Designing a minibinder against a CRM domain-containing protein

The target is a CRM domain-containing protein from Bacillota.

Target sequence, possibly a single domain of the protein: MLTGKQRSYLKSIANGLKPITQIGKSGITDAFLEQLDLALNSREIVKVTILETSLLETKETANEVAQKVRAEFVQAIGNKFVIYRKNHENPKIELPKR

Starting binder sequence: SRQAILEFMEDSVDDFYGFLMKQIPPDNDDEDIYDVADDLDEDFDDVYDEVEEDMDEGVDGVAEIAKRKLRRLFRRILRRFLRVMRRQ

Backbone model:
């Protein structure tokens, strides 16, 4: 579980991210989760856009997606959210100590 | 444009966030200060929704309205931030 310090650090990284994928009217699909899992393995931190046609709440969706891909919630603002998952075999991001 | 206003708002919050994080001492162990950063995200989401509504209704001067709302938000968050910092 991320500390406030660690999440704040990840938010500073998230500011520079472009969304890598989006959730549309089909919602959270198995295909979407598979794509997201691969992106987390390579990047550890990802930004996702929720399209208006999905009718999904951003923060609730971010938490559901994070749970399903075993990632940590970082940020939800507007129609975008950010999640983080450490790749223990090939770490990319070094979090500040607790 | 709609996109330009929303991007301006996101960029402004990102800059303010960076400013706040730089004010926290590197050896800080008080998690309460990071709760203020979370408050910023939640309050900004409300402002973001208000501005989107104004644009959908065709309100004139939405860019200036957005600037005013952000200024009020940043002032409010800064006050909370300084209050928590004084406890350290």
């Amino acid at each position: 579980m991320l500390t406030g310090k660690q999440r704040s650090y990840l938010k500073s990284i998230a500011n520079g991210l472009k969304p890598i994928t989006q959730i549309g009217k089909s919602g959270i699909t198995d295909a979407f989760l598979e794509q997201l899992d691969l992106a987390l393995n390579s990047r550890e931190i990802v930004k996702v856009t929720i399209l208006e046609t999905s009718l999904l709440e951003t923060k609730e969706t971010a938490n559901e997606v994070a749970q399903k891909v075993r990632a940590e919630f970082v940020q939800a603002i507007g129609n975008k959210f950010v999640i983080y998952r450490k790749n223990h075999e090939n770490p990319k991001i070094e979090l500040p100590k607790r | 444009s709609r996109q330009a206003i929303l991007e301006f708002m996101e960029d402004s919050v990102d800059d303010f966030y960076g400013f706040l994080m730089k004010q926290i001492p590197p050896d800080n162990d008080d998690e309460d200060i990071y709760d203020v950063a979370d408050d910023l995200d939640e309050d900004f989401d409300d402002v973001y929704d208000e501005v989107e509504e104004d644009m959908d209704e065709g309100v004139d001067g939405v860019a200036e309205i957005a600037k005013r709302k952000l200024r009020r938000l940043f002032r409010r968050i800064l006050r909370r931030f300084l209050r928590v910092m004084r406890r350290q």

All structures and outcomes here are computed rather than measured, with each effect judged at the interface of a predicted complex.

Round 1. Q: What does D45N, in the binder's second helix, do to the starting design? A: The variant is predicted to bind far better and becomes the incumbent. D45 hydrogen-bonds to the backbone of target G78, while N45 reaches the backbones of both A76 and G78. An amide can donate as well as accept hydrogen bonds, which probably suits this stretch of backbone.

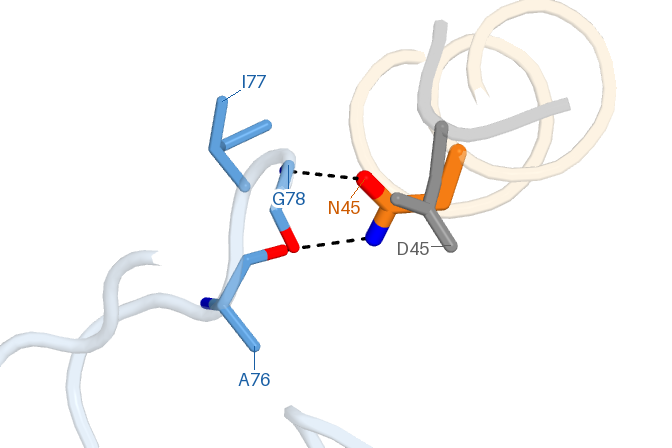
D45N beside target A76, I77 and G78, with the old side chain gray, the new one orange and target residues blue. In every panel, a dashed line is a polar contact in that particular model; a bond that most other predictions lack is treated as absent in the text.

Round 2. Q: What happens when Y34Q and N45Y are made together in helix 2? A: Predicted binding is far worse. In the incumbent, Y34 rests against target G4, K5 and S8, and N45 bonds to the target backbone. The variant cannot be placed reliably, so its contacts are unknown, and either edit could be responsible.

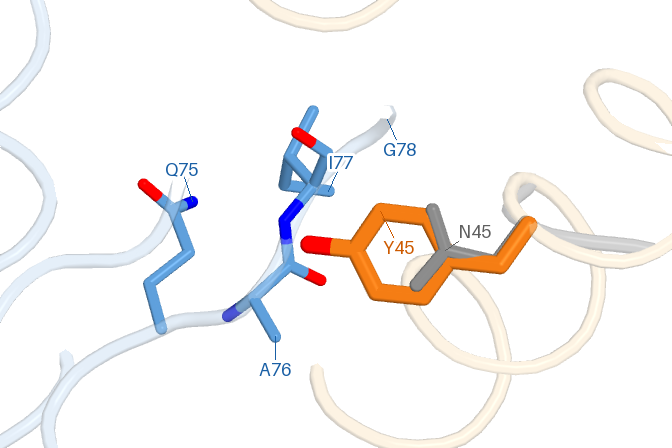
N45Y near target Q75, A76, I77 and G78, with the variant laid onto the earlier design's pose.

Round 3. Q: How does the binder fare with R2K in helix 1 and D41F in helix 2? A: It is predicted to bind much worse. K2 keeps the salt bridge that R2 makes with target E52. F41 touches target K11 and I77 but cannot reproduce D41's salt bridge to K11. That lost charge pair is the likelier cause, though the edits are not separated.

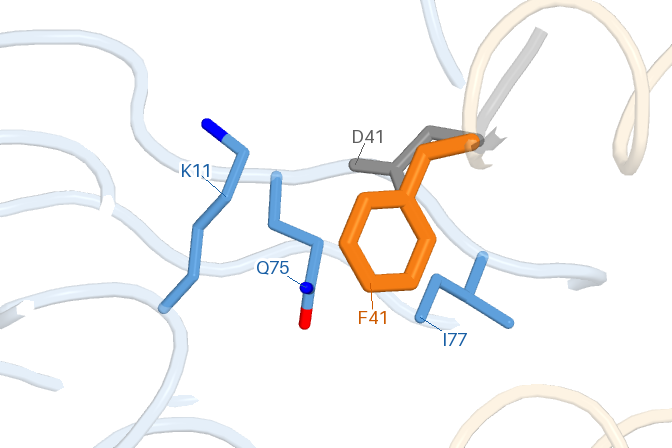
D41F with target K11, Q75 and I77.

Round 4. Q: What about E42W alone, in helix 2? A: This variant is predicted to bind worse. Binder E42 forms a salt bridge with target K59, whereas tryptophan only lies against that lysine. The larger surface apparently does not repay the lost charge attraction.

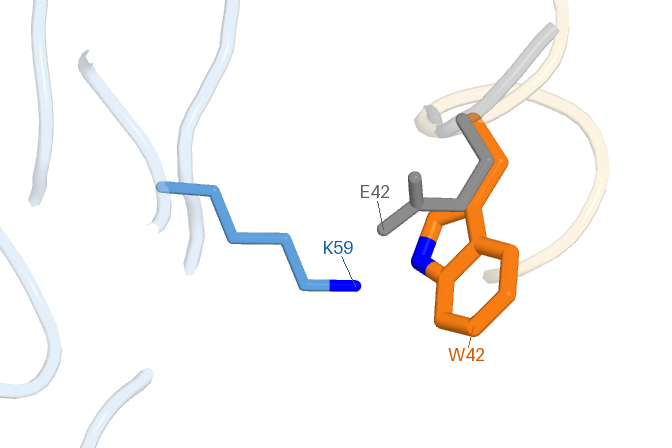
E42W next to target K59.

Round 5. Q: How does Y34Q combine with E42H? A: The pair is predicted to bind far worse, and the model finds no dependable placement for it. The edits remove both the ring covering target G4, K5 and S8 and the acid paired with target K59. Both losses may contribute.

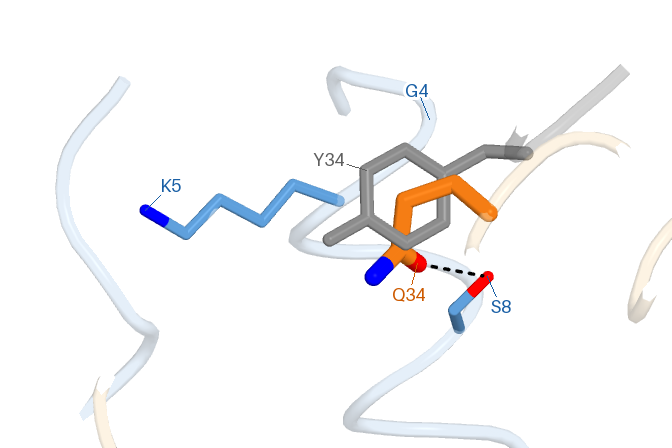
Y34Q with target G4, K5 and S8.

Round 6. Q: What follows from Y17R in helix 1 together with D41N? A: Binding is expected to be much worse. In the incumbent, Y17 lies along target S8, K11 and S12 and bonds to the S8 backbone, while D41 pairs with K11 and touches I77. The variant's position is uncertain, but adding a positive charge and removing a negative one near a lysine is plausibly unfavorable.

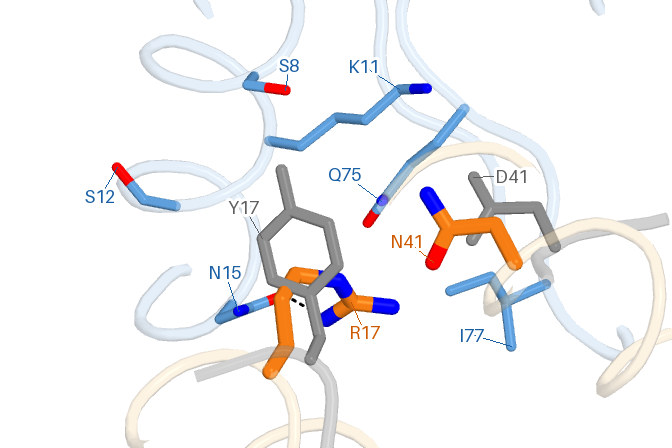
Y17R and D41N among target S8, K11, S12, N15, Q75 and I77.

Round 7. Q: Where does D38Q, in helix 2, combined with E42W leave the design? A: It is predicted to bind far worse. D38 forms salt bridges with target R7 and K11, whereas Q38 only grazes R7 and F73. W42 leans on target K59 and F73 without a salt bridge, and binder N28 loses its backbone hydrogen bond to target K5. E42W alone costs less, which suggests that D38's charge matters.

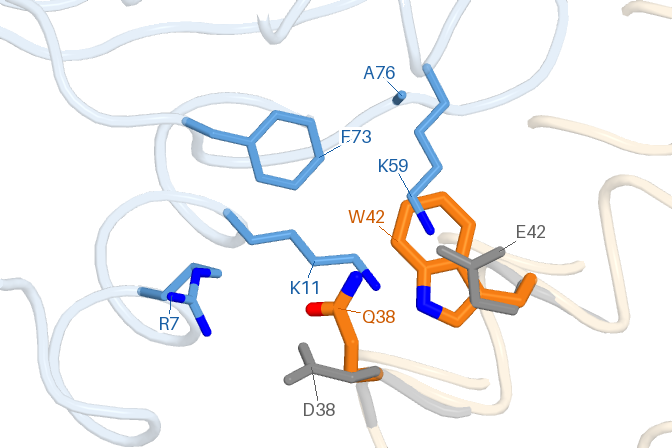
D38Q and E42W with target R7, K11, K59 and F73.

Round 8. Q: What is the effect of E31N with D38I, both in helix 2? A: The prediction is for far worse binding, with no trustworthy arrangement of the complex. The incumbent's E31 hydrogen-bonds to the backbone of target G4 and K5. Isoleucine cannot replace D38's salt bridges, which fits the previous round, although E31N may share the cost.

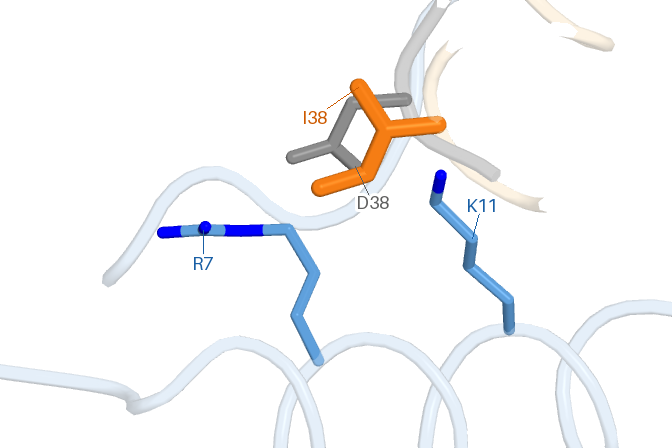
D38I beside target R7 and K11.

Round 9. Q: What does E31D do by itself? A: Predicted binding is about the same, and the incumbent stays. The shorter aspartate gives up E31's hydrogen bonds to the backbone of target G4 and K5 and finds no lasting partner. Those bonds seem to add little, at least while the negative charge remains.

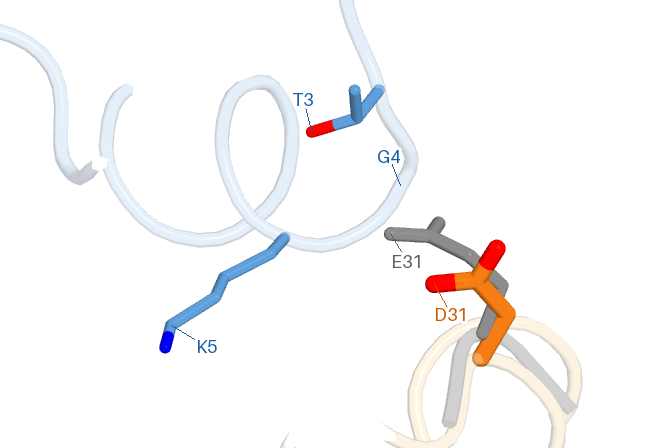
E31D near target T3, G4 and K5.

Round 10. Q: How do F44G and Y48Q, farther along helix 2, affect the binder? A: It is predicted to bind much worse and has no well-defined position on the target. In the incumbent, F44 sits on target I77 and Y48 on G78. Removing both rings probably sacrifices this packing, and glycine may also loosen the helix.

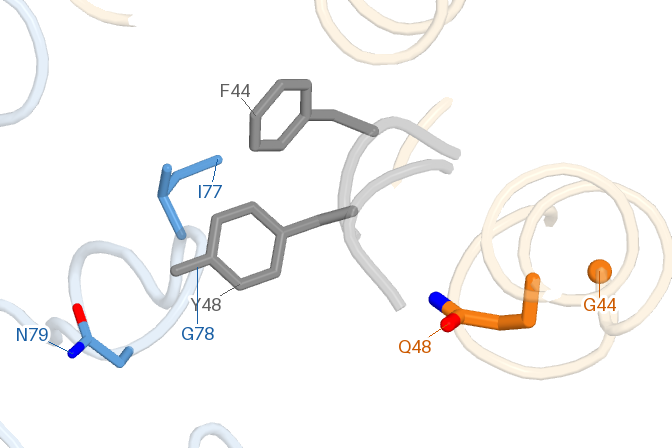
F44G and Y48Q near target I77, G78 and N79, with the variant laid onto the earlier design's pose.

Round 11. Q: What comes of A37L and E52K in the binder's second helix? A: The design is predicted to bind better, and both edits join N45 in the incumbent. Binder E52 has no steady partner, but K52 forms a salt bridge with the target's own E52. L37, like alanine, only brushes target S8 and K11. Elsewhere, binder V13 gains contact with target I77, and binder M21 with target S8. The charge reversal is a plausible explanation, but neither edit is tested alone.

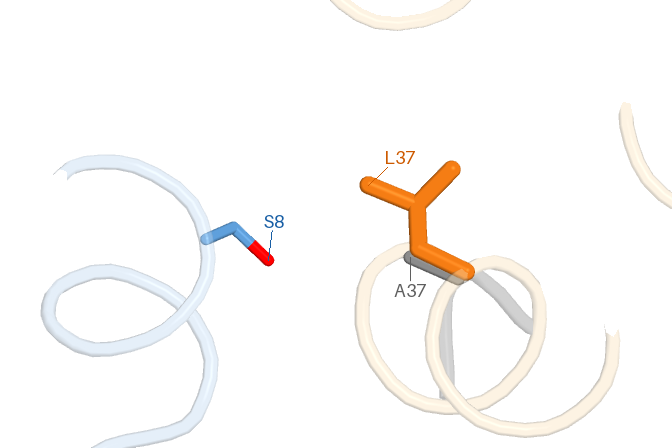
A37L beside target S8.

Round 12. Q: How does this incumbent respond to D41L with E42D? A: Its predicted binding becomes far worse. D42 preserves the salt bridge to target K59, while L41 contacts target K11 and I77 without D41's salt bridge. Binder Y17 also shifts its hydrogen bond from the backbone of target S8 to the side chain. As in rounds 3 and 6, losing the acid at position 41 is the suspected cause.

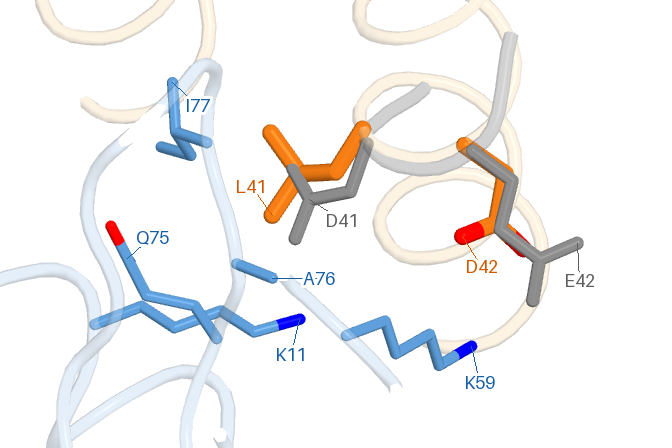
D41L and E42D with target K11, K59, Q75 and I77.

Round 13. Q: What do Y17E and G18N do in helix 1? A: The variant is predicted to bind better, and both edits are carried forward. Y17 touches target K11 and bonds to the S8 backbone; E17 instead forms a salt bridge with K11 and a hydrogen bond with Q75. Where G18 has no stable contact, N18 rests on and hydrogen-bonds to target N15. Binder M21 also gains contact with target K11 and S12. The new polar pairings may explain the gain, but the credit cannot be divided.

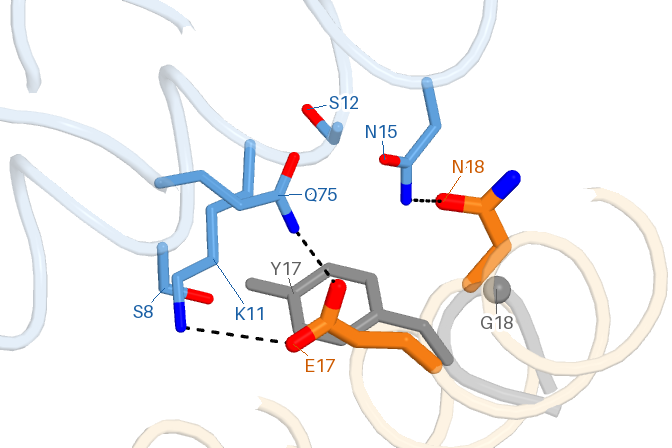
Y17E and G18N among target S8, K11, S12, N15 and Q75.

Round 14. Q: What happens with M21G in helix 1 plus E31D? A: The design is predicted to bind about as well, and neither edit is kept. Glycine gives up M21's packing against target S8, K11 and S12, D31 loses the bond to the backbone of target G4, and binder N18 loses contact with target N15. The contacts do not explain why these losses cost so little.

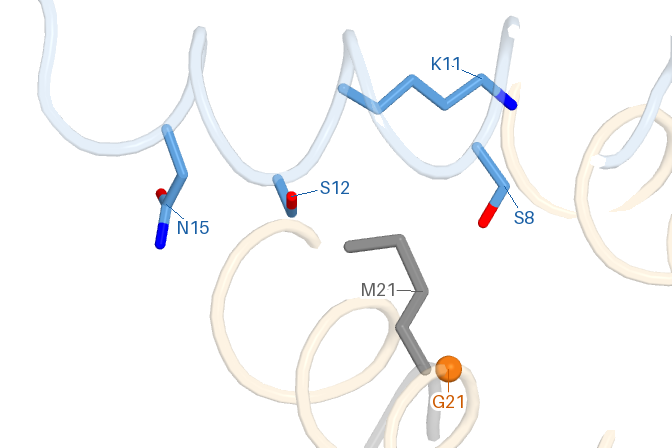
M21G with target S8, K11, S12 and N15.

Round 15. Q: How about D14Q in helix 1 with L37W? A: This pair is predicted to bind worse. Q14 keeps D14's contact with target N15 and adds a backbone hydrogen bond, while W37, like leucine, only skims target S8 and K11. Binder E17 gains a bond to target N15 but loses its salt bridge to K11. At target K5, a bond from binder E31 appears and one from binder P26 disappears. The lost salt bridge may tip the balance, though either edit could cause that.

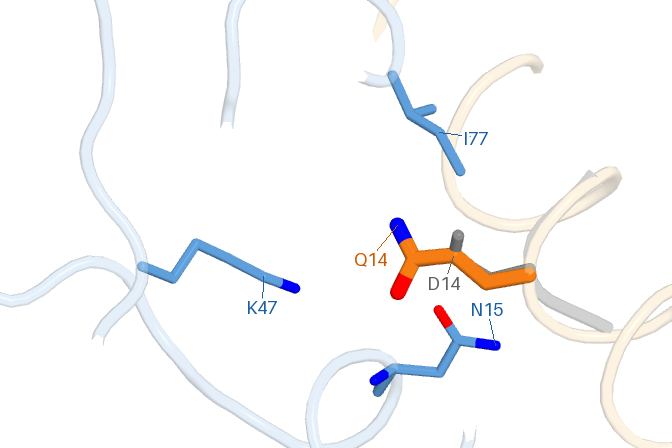
D14Q near target N15, K47 and I77.

Round 16. Q: What is the result of E17S with N18T? A: Predicted binding is essentially unchanged, so the incumbent stands. S17 lacks E17's links to target K11 and Q75, T18 keeps a hydrogen bond to target N15, and binder M21 slips off target S8. E17's salt bridge thus looks dispensable here, which weakens it as an explanation for rounds 13 and 15.

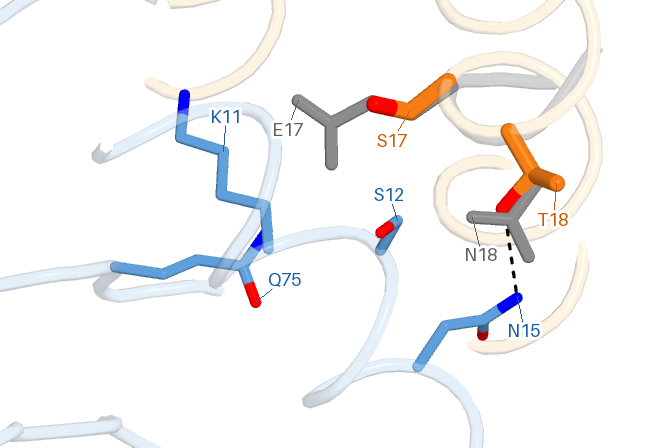
E17S and N18T with target K11, S12, N15 and Q75.

Round 17. Q: Where do E10S and M21Q, both in helix 1, lead? A: The variant is predicted to bind about equally well and is not adopted. S10 loses E10's salt bridge to target K80 and its bond to the N79 backbone. Q21 trades methionine's packing for hydrogen bonds to target S8. Binder D41 gains a bond to target Q75, while binder D14 and N18 stop packing against target N15. Gains and losses may cancel.

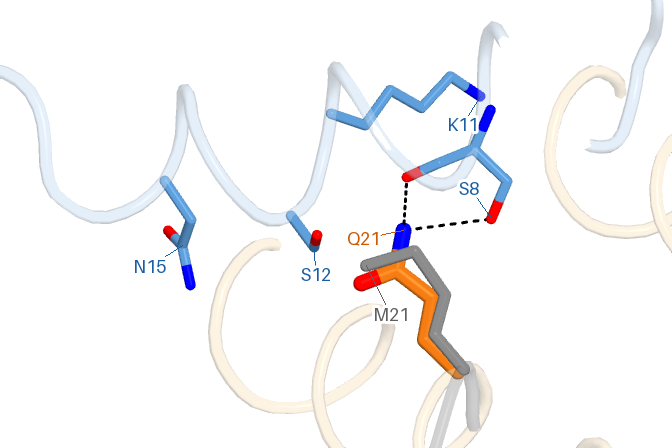
M21Q beside target S8, K11, S12 and N15.

Round 18. Q: What does N45Y do on its own? A: The binder is predicted to bind far worse. Tyrosine hydrogen-bonds to target E57 in place of the A76 and G78 backbone, and binder V13 loses contact with target I77. This isolates position 45 and suggests that a compact amide fits the backbone site in a way a long aromatic side chain cannot.

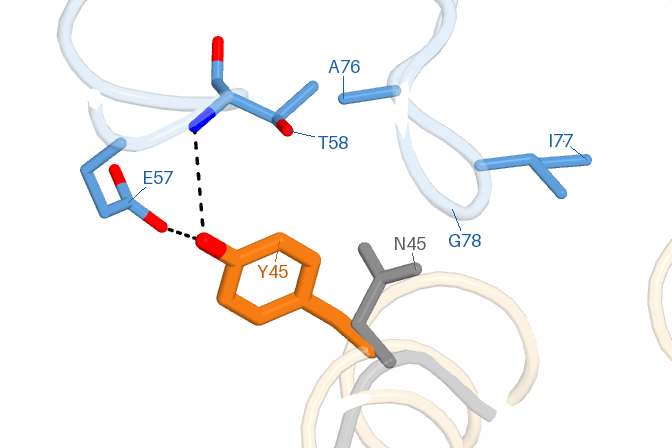
N45Y with target E57, T58, A76, I77 and G78.

Round 19. Q: How does the design fare with E10M and M21I? A: Predicted binding stays about level, and the incumbent remains. M10 replaces E10's polar links to target N79 and K80 with packing against I77, G78 and K80. I21 touches only target S12, where M21 also reaches S8 and K11. Binder D41 adds contacts with target Q75, and binder N45 with target I77, perhaps offsetting the losses.

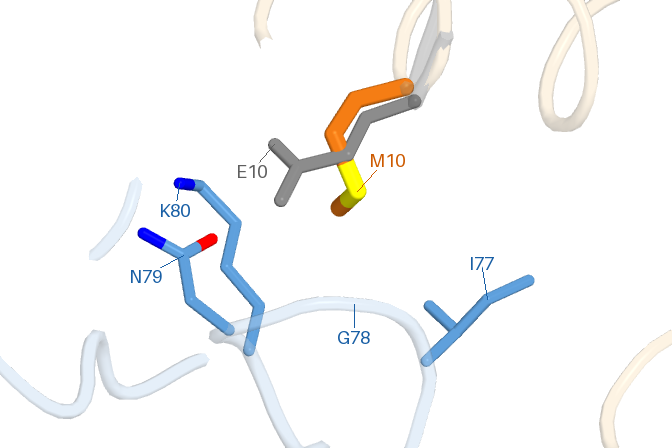
E10M near target I77, G78, N79 and K80.

The best design overall is the incumbent from round 13. It carries Y17E, G18N, A37L, D45N and E52K, has a confidently modelled interface, and is predicted to bind far better than the start.

Final sequence: SRQAILEFMEDSVDDFENFLMKQIPPDNDDEDIYDVLDDLDEDFNDVYDEVKEDMDEGVDGVAEIAKRKLRRLFRRILRRFLRVMRRQ

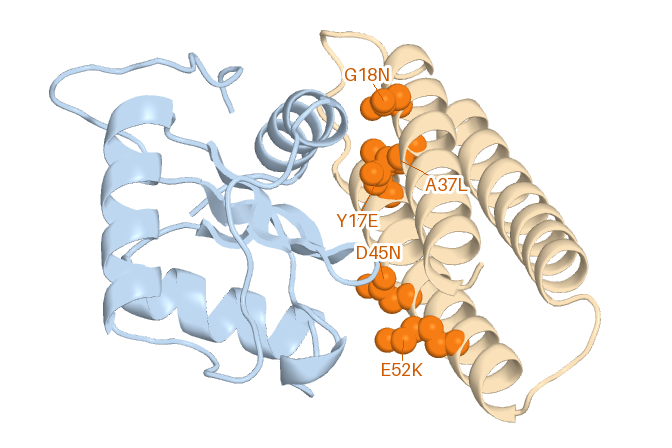
The whole final complex, with the target pale blue, the binder pale orange and side chains that differ from the start as orange spheres.

The predictions favor a binder anchored by helix 2. The clearest preference is for asparagine at position 45, bonding to the backbone of target A76 and G78. Acids are favored at binder positions 38 and 41, facing target R7 and K11, and at 42, facing target K59. The binder's aromatic residues also seem worth keeping: Y34 on target G4, K5 and S8, F44 on I77, and Y48 on G78 and N79. The evidence for these rings and for D41 comes only from paired edits.

Predicted binding also improves with L37 plus K52, the latter reaching target E52, and with E17 plus N18, which meet target K11, Q75 and N15. Binder positions 10 and 21 tolerate varied side chains, 31 accepts a shorter acid, and 17 and 18 accept small hydroxyl-bearing residues. The predictions argue against aspartate or tyrosine at 45, against stripping the rings from helix 2, and against neutral or hydrophobic replacements for the acids at 38, 41 and 42.